Q: What is the target, and where does the binder sit on it? These are the starting sequences.

Target: MFCRARIQPKVKSFIWRFARGIVPTKEALARRHVQLPNQVCAFCEGELETDLHLFKNCNVVACFWLYSTLGLKARNHQSSSLSGWILDMMEVLRAQQLDIFFMAAWTIWVERNNAVWNGSDFVPVHAASWSMNLHEYQMQSSDQFSVTQSID

Binder: MRRRPLTLEELVSESASEVRRRVEEEGEEFTDELLERVIEEILEERGETEKYEDIDIDDLADYVEAEYQR

A: The target is a putative reverse transcriptase zinc-binding domain-containing protein from Rosa chinensis, or possibly one domain of it. Its largely helical site has a basic side, with K10 and R17, and a hydrophobic stretch that includes P24, L29, V34, L36, W109 and W117. The 70-residue minibinder meets the first with acidic residues, and the second mainly with L8, V12, I55, Y63 and A66. All structures and outcomes here are computed predictions, not measurements. Each mutant is built on the best design so far, the template, and compared with it.

Q: Is E65Q in the binder harmful or helpful to the complex?

A: Neither; it is predicted to be roughly neutral. E65, in helix 4, forms a salt bridge with target K10, and glutamine keeps a hydrogen bond to the same lysine. A neutral polar partner seems sufficient, but a tie leaves the template unchanged.

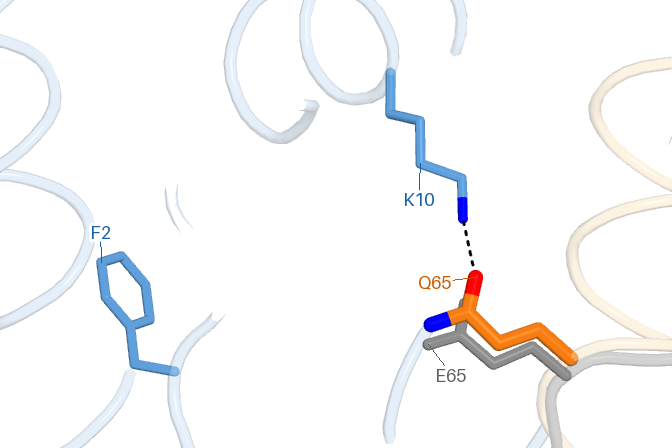
E65Q beside target F2 and K10, with the old side chain gray, the new one orange and target residues blue. The close-ups each come from a single predicted structure, whose polar contacts are dashed; the discussion ignores those that don't recur across predictions.

Q: Can A66R be regarded as beneficial for engaging the target?

A: No, it is predicted to be highly detrimental. A66 holds helix 4 against target N113 and W117, while its backbone hydrogen-bonds to N118. With arginine, the binder has no reliable placement, perhaps because a long side chain cannot fit where a methyl group sits.

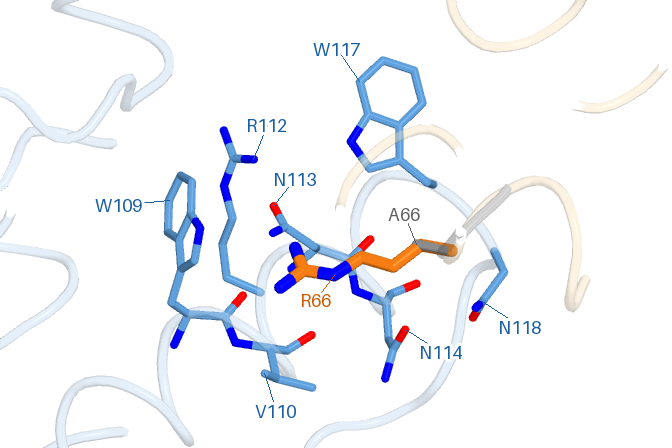
A66R laid onto the template's pose, near target N113, N114, W117 and N118.

Q: Does L8D retain, exceed or fall short of the template's binding?

A: It falls far short in the prediction. L8, in helix 1, nestles among target L29, V34, L36 and W117, and the aspartate mutant finds no convincing pose. Burying a charge among these nonpolar groups probably costs hydration and offers little in return.

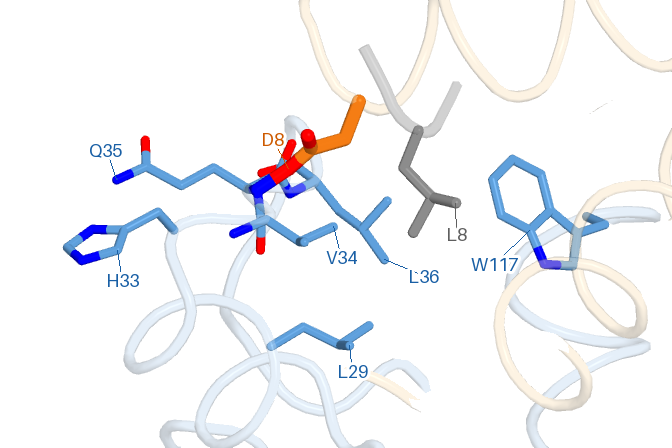
L8D with target L29, V34, L36 and W117.

Q: What happens to binding in the D59S mutant?

A: It is predicted to go up, and D59S enters the template. In helix 4, aspartate forms a salt bridge with target R17, touches P24 and hydrogen-bonds to W109. Serine hydrogen-bonds to R17 and still touches P24. Binder D62 takes over the W109 bond, leaving target K10, and the backbone of binder D54 gains a bond to target R32. The smaller, neutral residue may let its neighbours settle better.

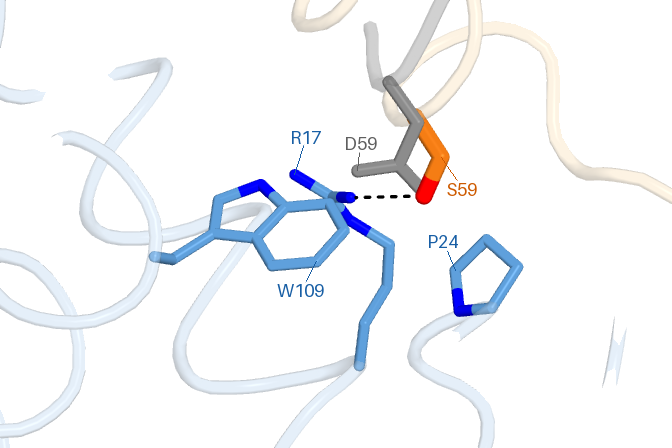
D59S with target R17, P24 and W109.

Q: Gain, loss or no change from K51L?

A: A large predicted loss. K51, in helix 3, leans on target V34, whereas leucine makes no lasting contact. Lysine's long, flexible carbon chain may reach a surface that the shorter, branched leucine misses.

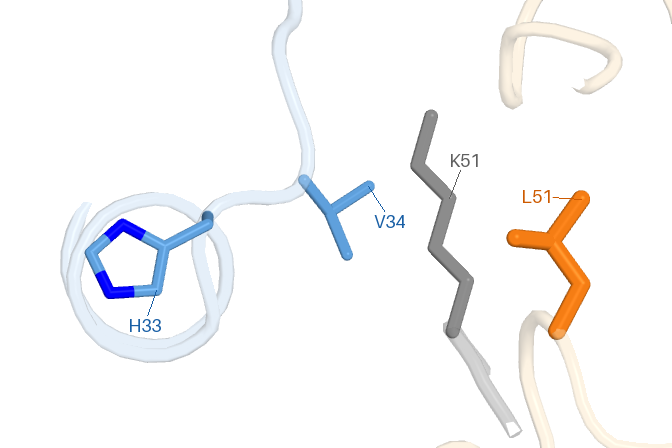
K51L near target H33 and V34.

Q: Would S59I+D62M+R70M disrupt binding?

A: Yes, modelled binding is severely disrupted. In the template, S59 hydrogen-bonds to target R17, D62 bonds with target R17 and W109, and the terminal R70 meets target N118 and the W117 backbone. The hydrophobic replacements cannot supply those polar bonds, which may explain why the pose becomes uncertain. No single mutation can be blamed.

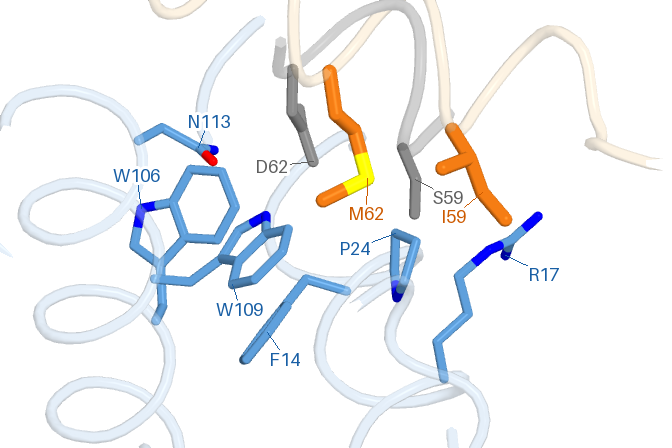
S59I and D62M with target R17, P24, W106 and W109.

Q: Does E67R help or harm the complex?

A: It is predicted to help, and the template takes it on. E67, in helix 4, only grazes target W117, while arginine lies against it and hydrogen-bonds to its backbone. Binder D58 also gains a salt bridge with target R17. These additions apparently outweigh the hydrogen bonds lost from binder A66 to target N118 and from binder R70 to target W117.

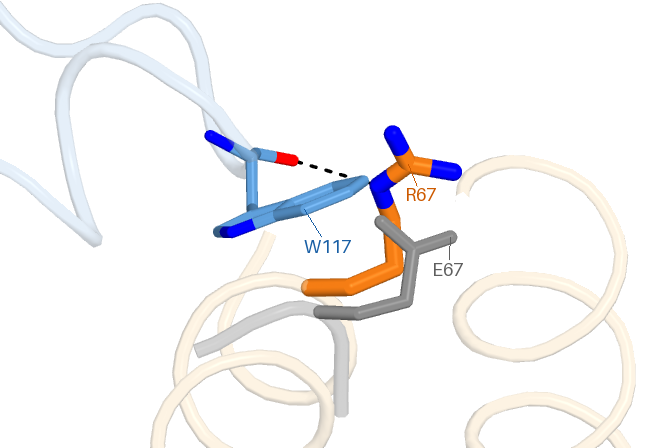
E67R beside target W117.

Q: Can L8F be counted as beneficial?

A: No, it is computed to be strongly detrimental. Phenylalanine keeps leucine's contacts with target L29, V34 and L36 but loses W117. Binder Y63 trades target N113 for R112, binder I55 leaves target V34, and D58 loses its bridge to target R17. The ring seems to unsettle the wider interface, so shape probably matters here as well as hydrophobicity.

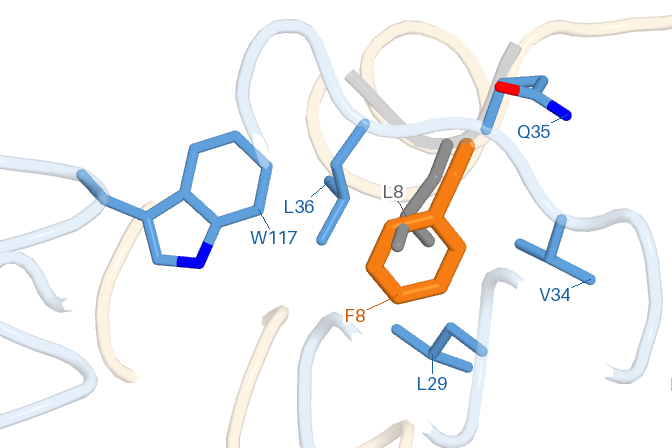
L8F among target L29, V34, L36 and W117.

Q: Does D62E match, exceed or fall short of the template?

A: It matches the template's predicted binding, so D62 stays. In this template, the helix 4 aspartate pairs with target K10 and hydrogen-bonds to W109. Glutamate keeps the W109 bond, touches W106 and pairs with R17 instead, while binder D58 loses its own R17 bridge. The exchange looks about even.

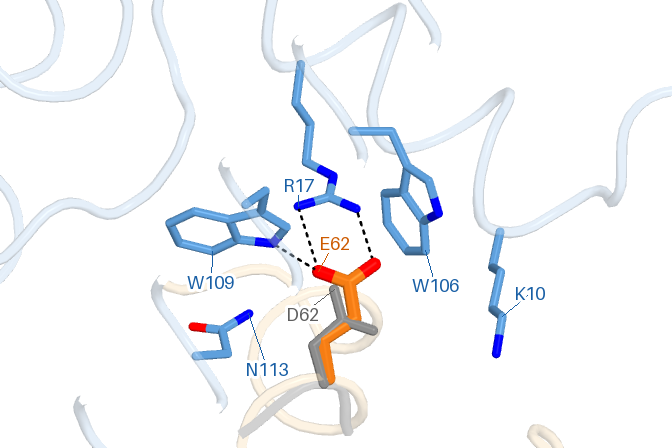
D62E with target K10, R17, W106 and W109.

Q: What happens to binding with E9D?

A: It is expected to stay put, and the template keeps E9. This helix 1 glutamate rests on target P37 and W117, while the shorter aspartate just brushes W117. That packing appears to contribute little.

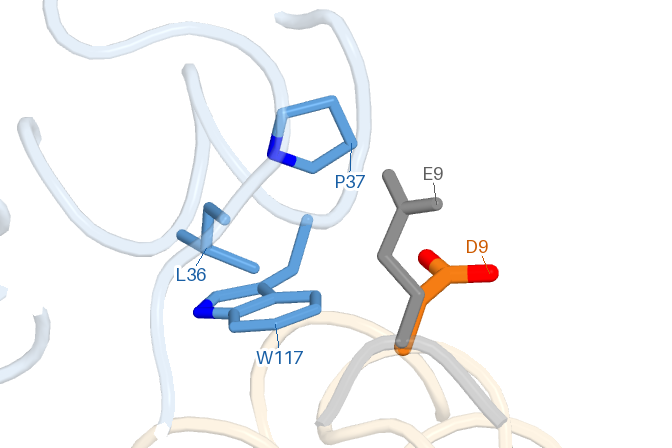
E9D near target L36, P37 and W117.

Q: Is A66D a gain, a loss or no change?

A: A large loss in predicted binding. Alanine's fit against target N113 and W117 gives way to an uncertain pose. Since both a positive and a negative residue fare badly here, crowding or charge burial is a likelier cause than the sign of the charge.

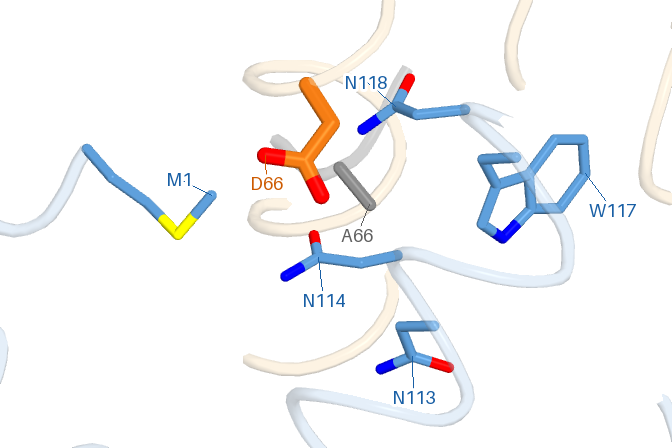
A66D with target N113, N114, W117 and N118.

Q: Would I55Y+S59D+R67K disrupt binding to the target?

A: Yes, the predicted disruption is severe, with no dependable pose. In the template, loop residue I55 sits against target P24, L29 and V34, S59 bonds to target R17, and R67 holds target W117. Tyrosine adds bulk, aspartate reverses an earlier gain, and lysine lacks arginine's flat guanidinium group. Any of these could contribute.

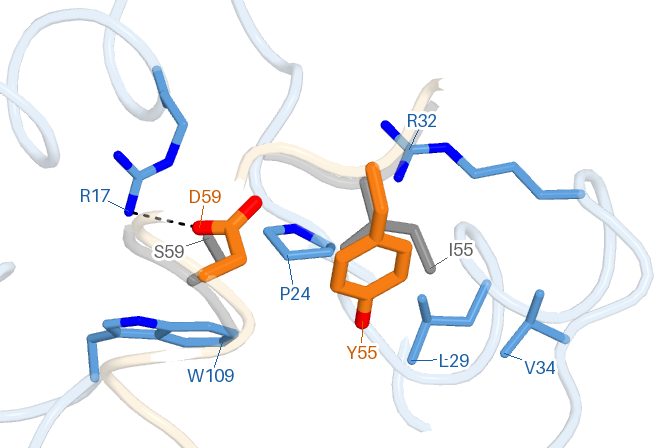
I55Y and S59D with target R17, P24, L29 and V34.

Q: Is D56L helpful or harmful?

A: Very harmful, according to the prediction. D56, in the loop before helix 4, lies against target R17 and forms a salt bridge with it. Leucine still touches the arginine but cannot pair with its charge, and binder D58 loses its R17 bridge too. Charge pairing seems to be what counts here.

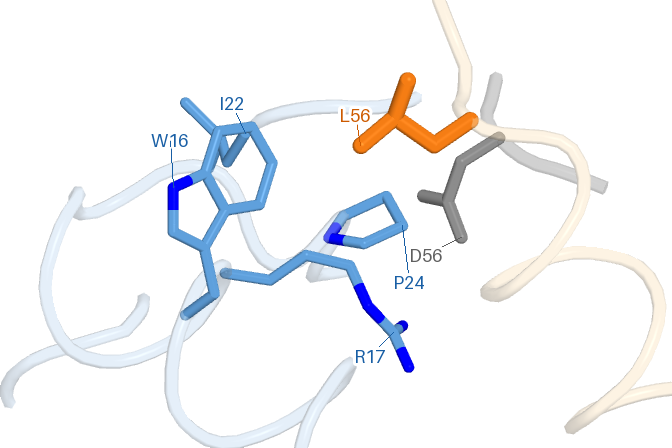
D56L with target W16, R17, I22 and P24.

Q: Can A66P be regarded as beneficial?

A: No, it is predicted to be detrimental, though less drastically than arginine or aspartate. Proline keeps target N113, adds N114 and a backbone hydrogen bond to N118, but loses W117. Binder L8 also leaves target L29, and binder Y63 leaves N113. Proline may be compact enough to fit yet distort the helix.

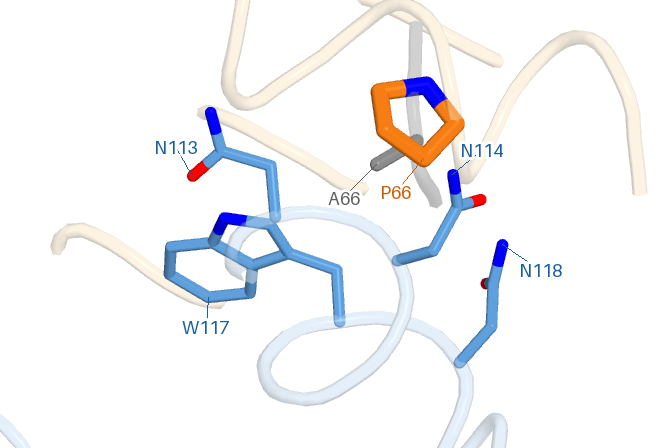
A66P beside target N113, N114, W117 and N118.

Q: Does S13A+E53K+Y63F retain, exceed or fall short of the template's binding?

A: It exceeds it in the prediction, and all three mutations carry forward. Binder positions 13, in helix 1, and 53, in a loop, make no persistent target contact before or after. F63 keeps tyrosine's packing against target W109, N113 and W117 but lacks the hydroxyl that bonds to the P24 backbone. Binder R67 also loses its hydrogen bond to W117. The contacts do not explain the gain, and no one mutation can take the credit.

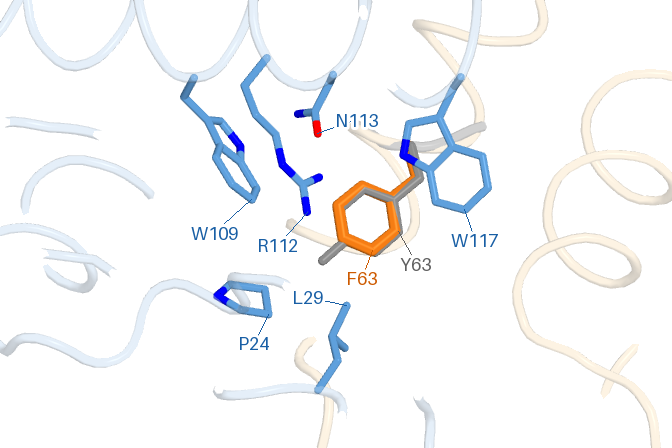
Y63F with target P24, W109, N113 and W117.

Q: What happens to binding in the F63Q+E65D+A66M mutant?

A: It is predicted to drop sharply, and the binder cannot be placed with confidence. F63 and A66 both rest on target N113 and W117 in the template, F63 also meets W109, and E65 pairs with target K10. Removing the ring, shortening the acid and enlarging the alanine could each unseat helix 4, but their effects cannot be separated.

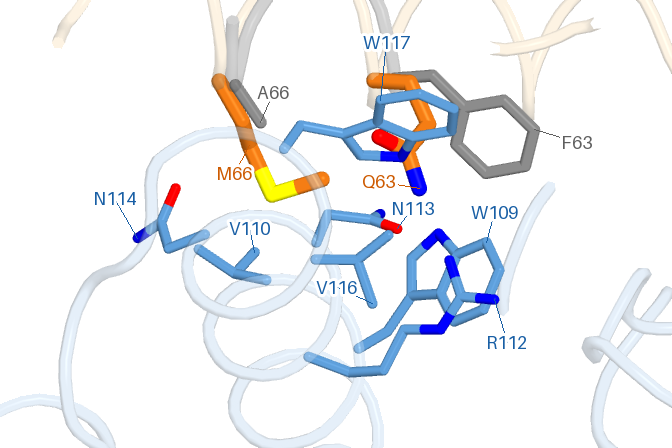
F63Q and A66M laid onto the template's pose, near target W109, N113 and W117.

Q: Gain, loss or no change from Y52F?

A: Essentially no predicted change, so Y52 remains. Either ring in helix 3 lies against target V34, suggesting that the hydroxyl is dispensable. New contacts from binder D54 to target R32 and binder F63 to target P24 bring no clear benefit.

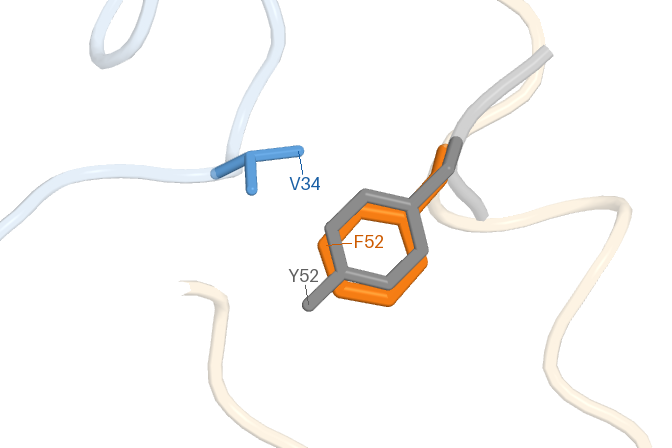
Y52F beside target V34.

Q: Would I55H disrupt binding?

A: Yes, modelled binding weakens. Isoleucine rests on target L29 and V34, whereas histidine contacts I22 instead. Binder D56 switches from target R17 to R32, and binder L8 loses target L29. The more polar ring probably anchors this loop less well on the hydrophobic patch.

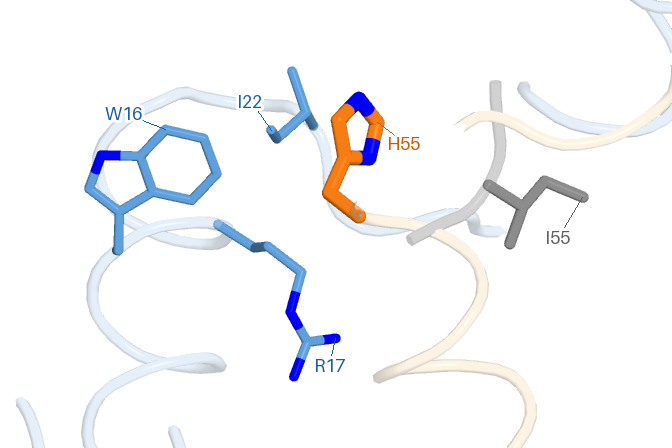
I55H with the template laid onto the mutant's pose, near target W16, R17 and I22.

Q: Which design is best overall?

A: The one carrying S13A+E53K+D59S+Y63F+E67R. It is predicted to bind far better than the starting design, with a confidently modelled interface.

Its sequence is: MRRRPLTLEELVAESASEVRRRVEEEGEEFTDELLERVIEEILEERGETEKYKDIDIDSLADFVEARYQR

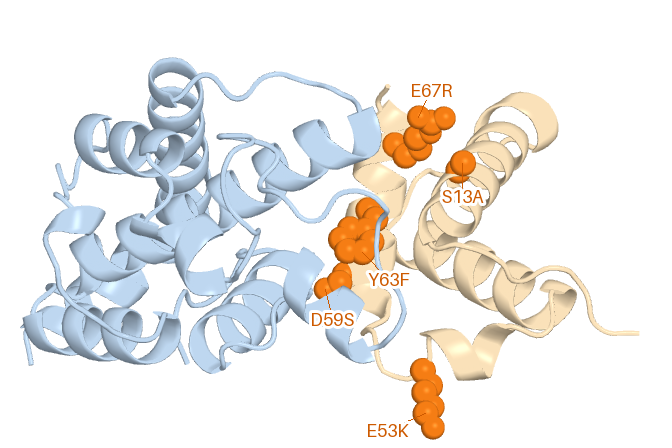
The whole final complex, with the target pale blue, the binder pale orange and side chains that differ from the start as orange spheres.

Q: What does this target want from a binder?

A: The predictions favor closely fitted nonpolar side chains on the hydrophobic stretch. Binder L8 and I55 cover target L29 and V34, supported by K51 and an aromatic ring at 52. Binder F63 and the small A66 sit against target N113 and W117, and arginine is preferred to glutamate at 67.

On the basic side, they favor aspartate at binder 56, facing target R17 alongside D58, and either acid at 62. More negative charge is not always better: serine is preferred to aspartate at 59, and glutamine serves as well as glutamate at 65.

They argue against a charge or a bulky ring at binder 8, histidine at 55, leucine at 51 or 56, and charged residues or proline at 66. They also disfavor replacing the polar residues at 59, 62 and 70 together with hydrophobic ones.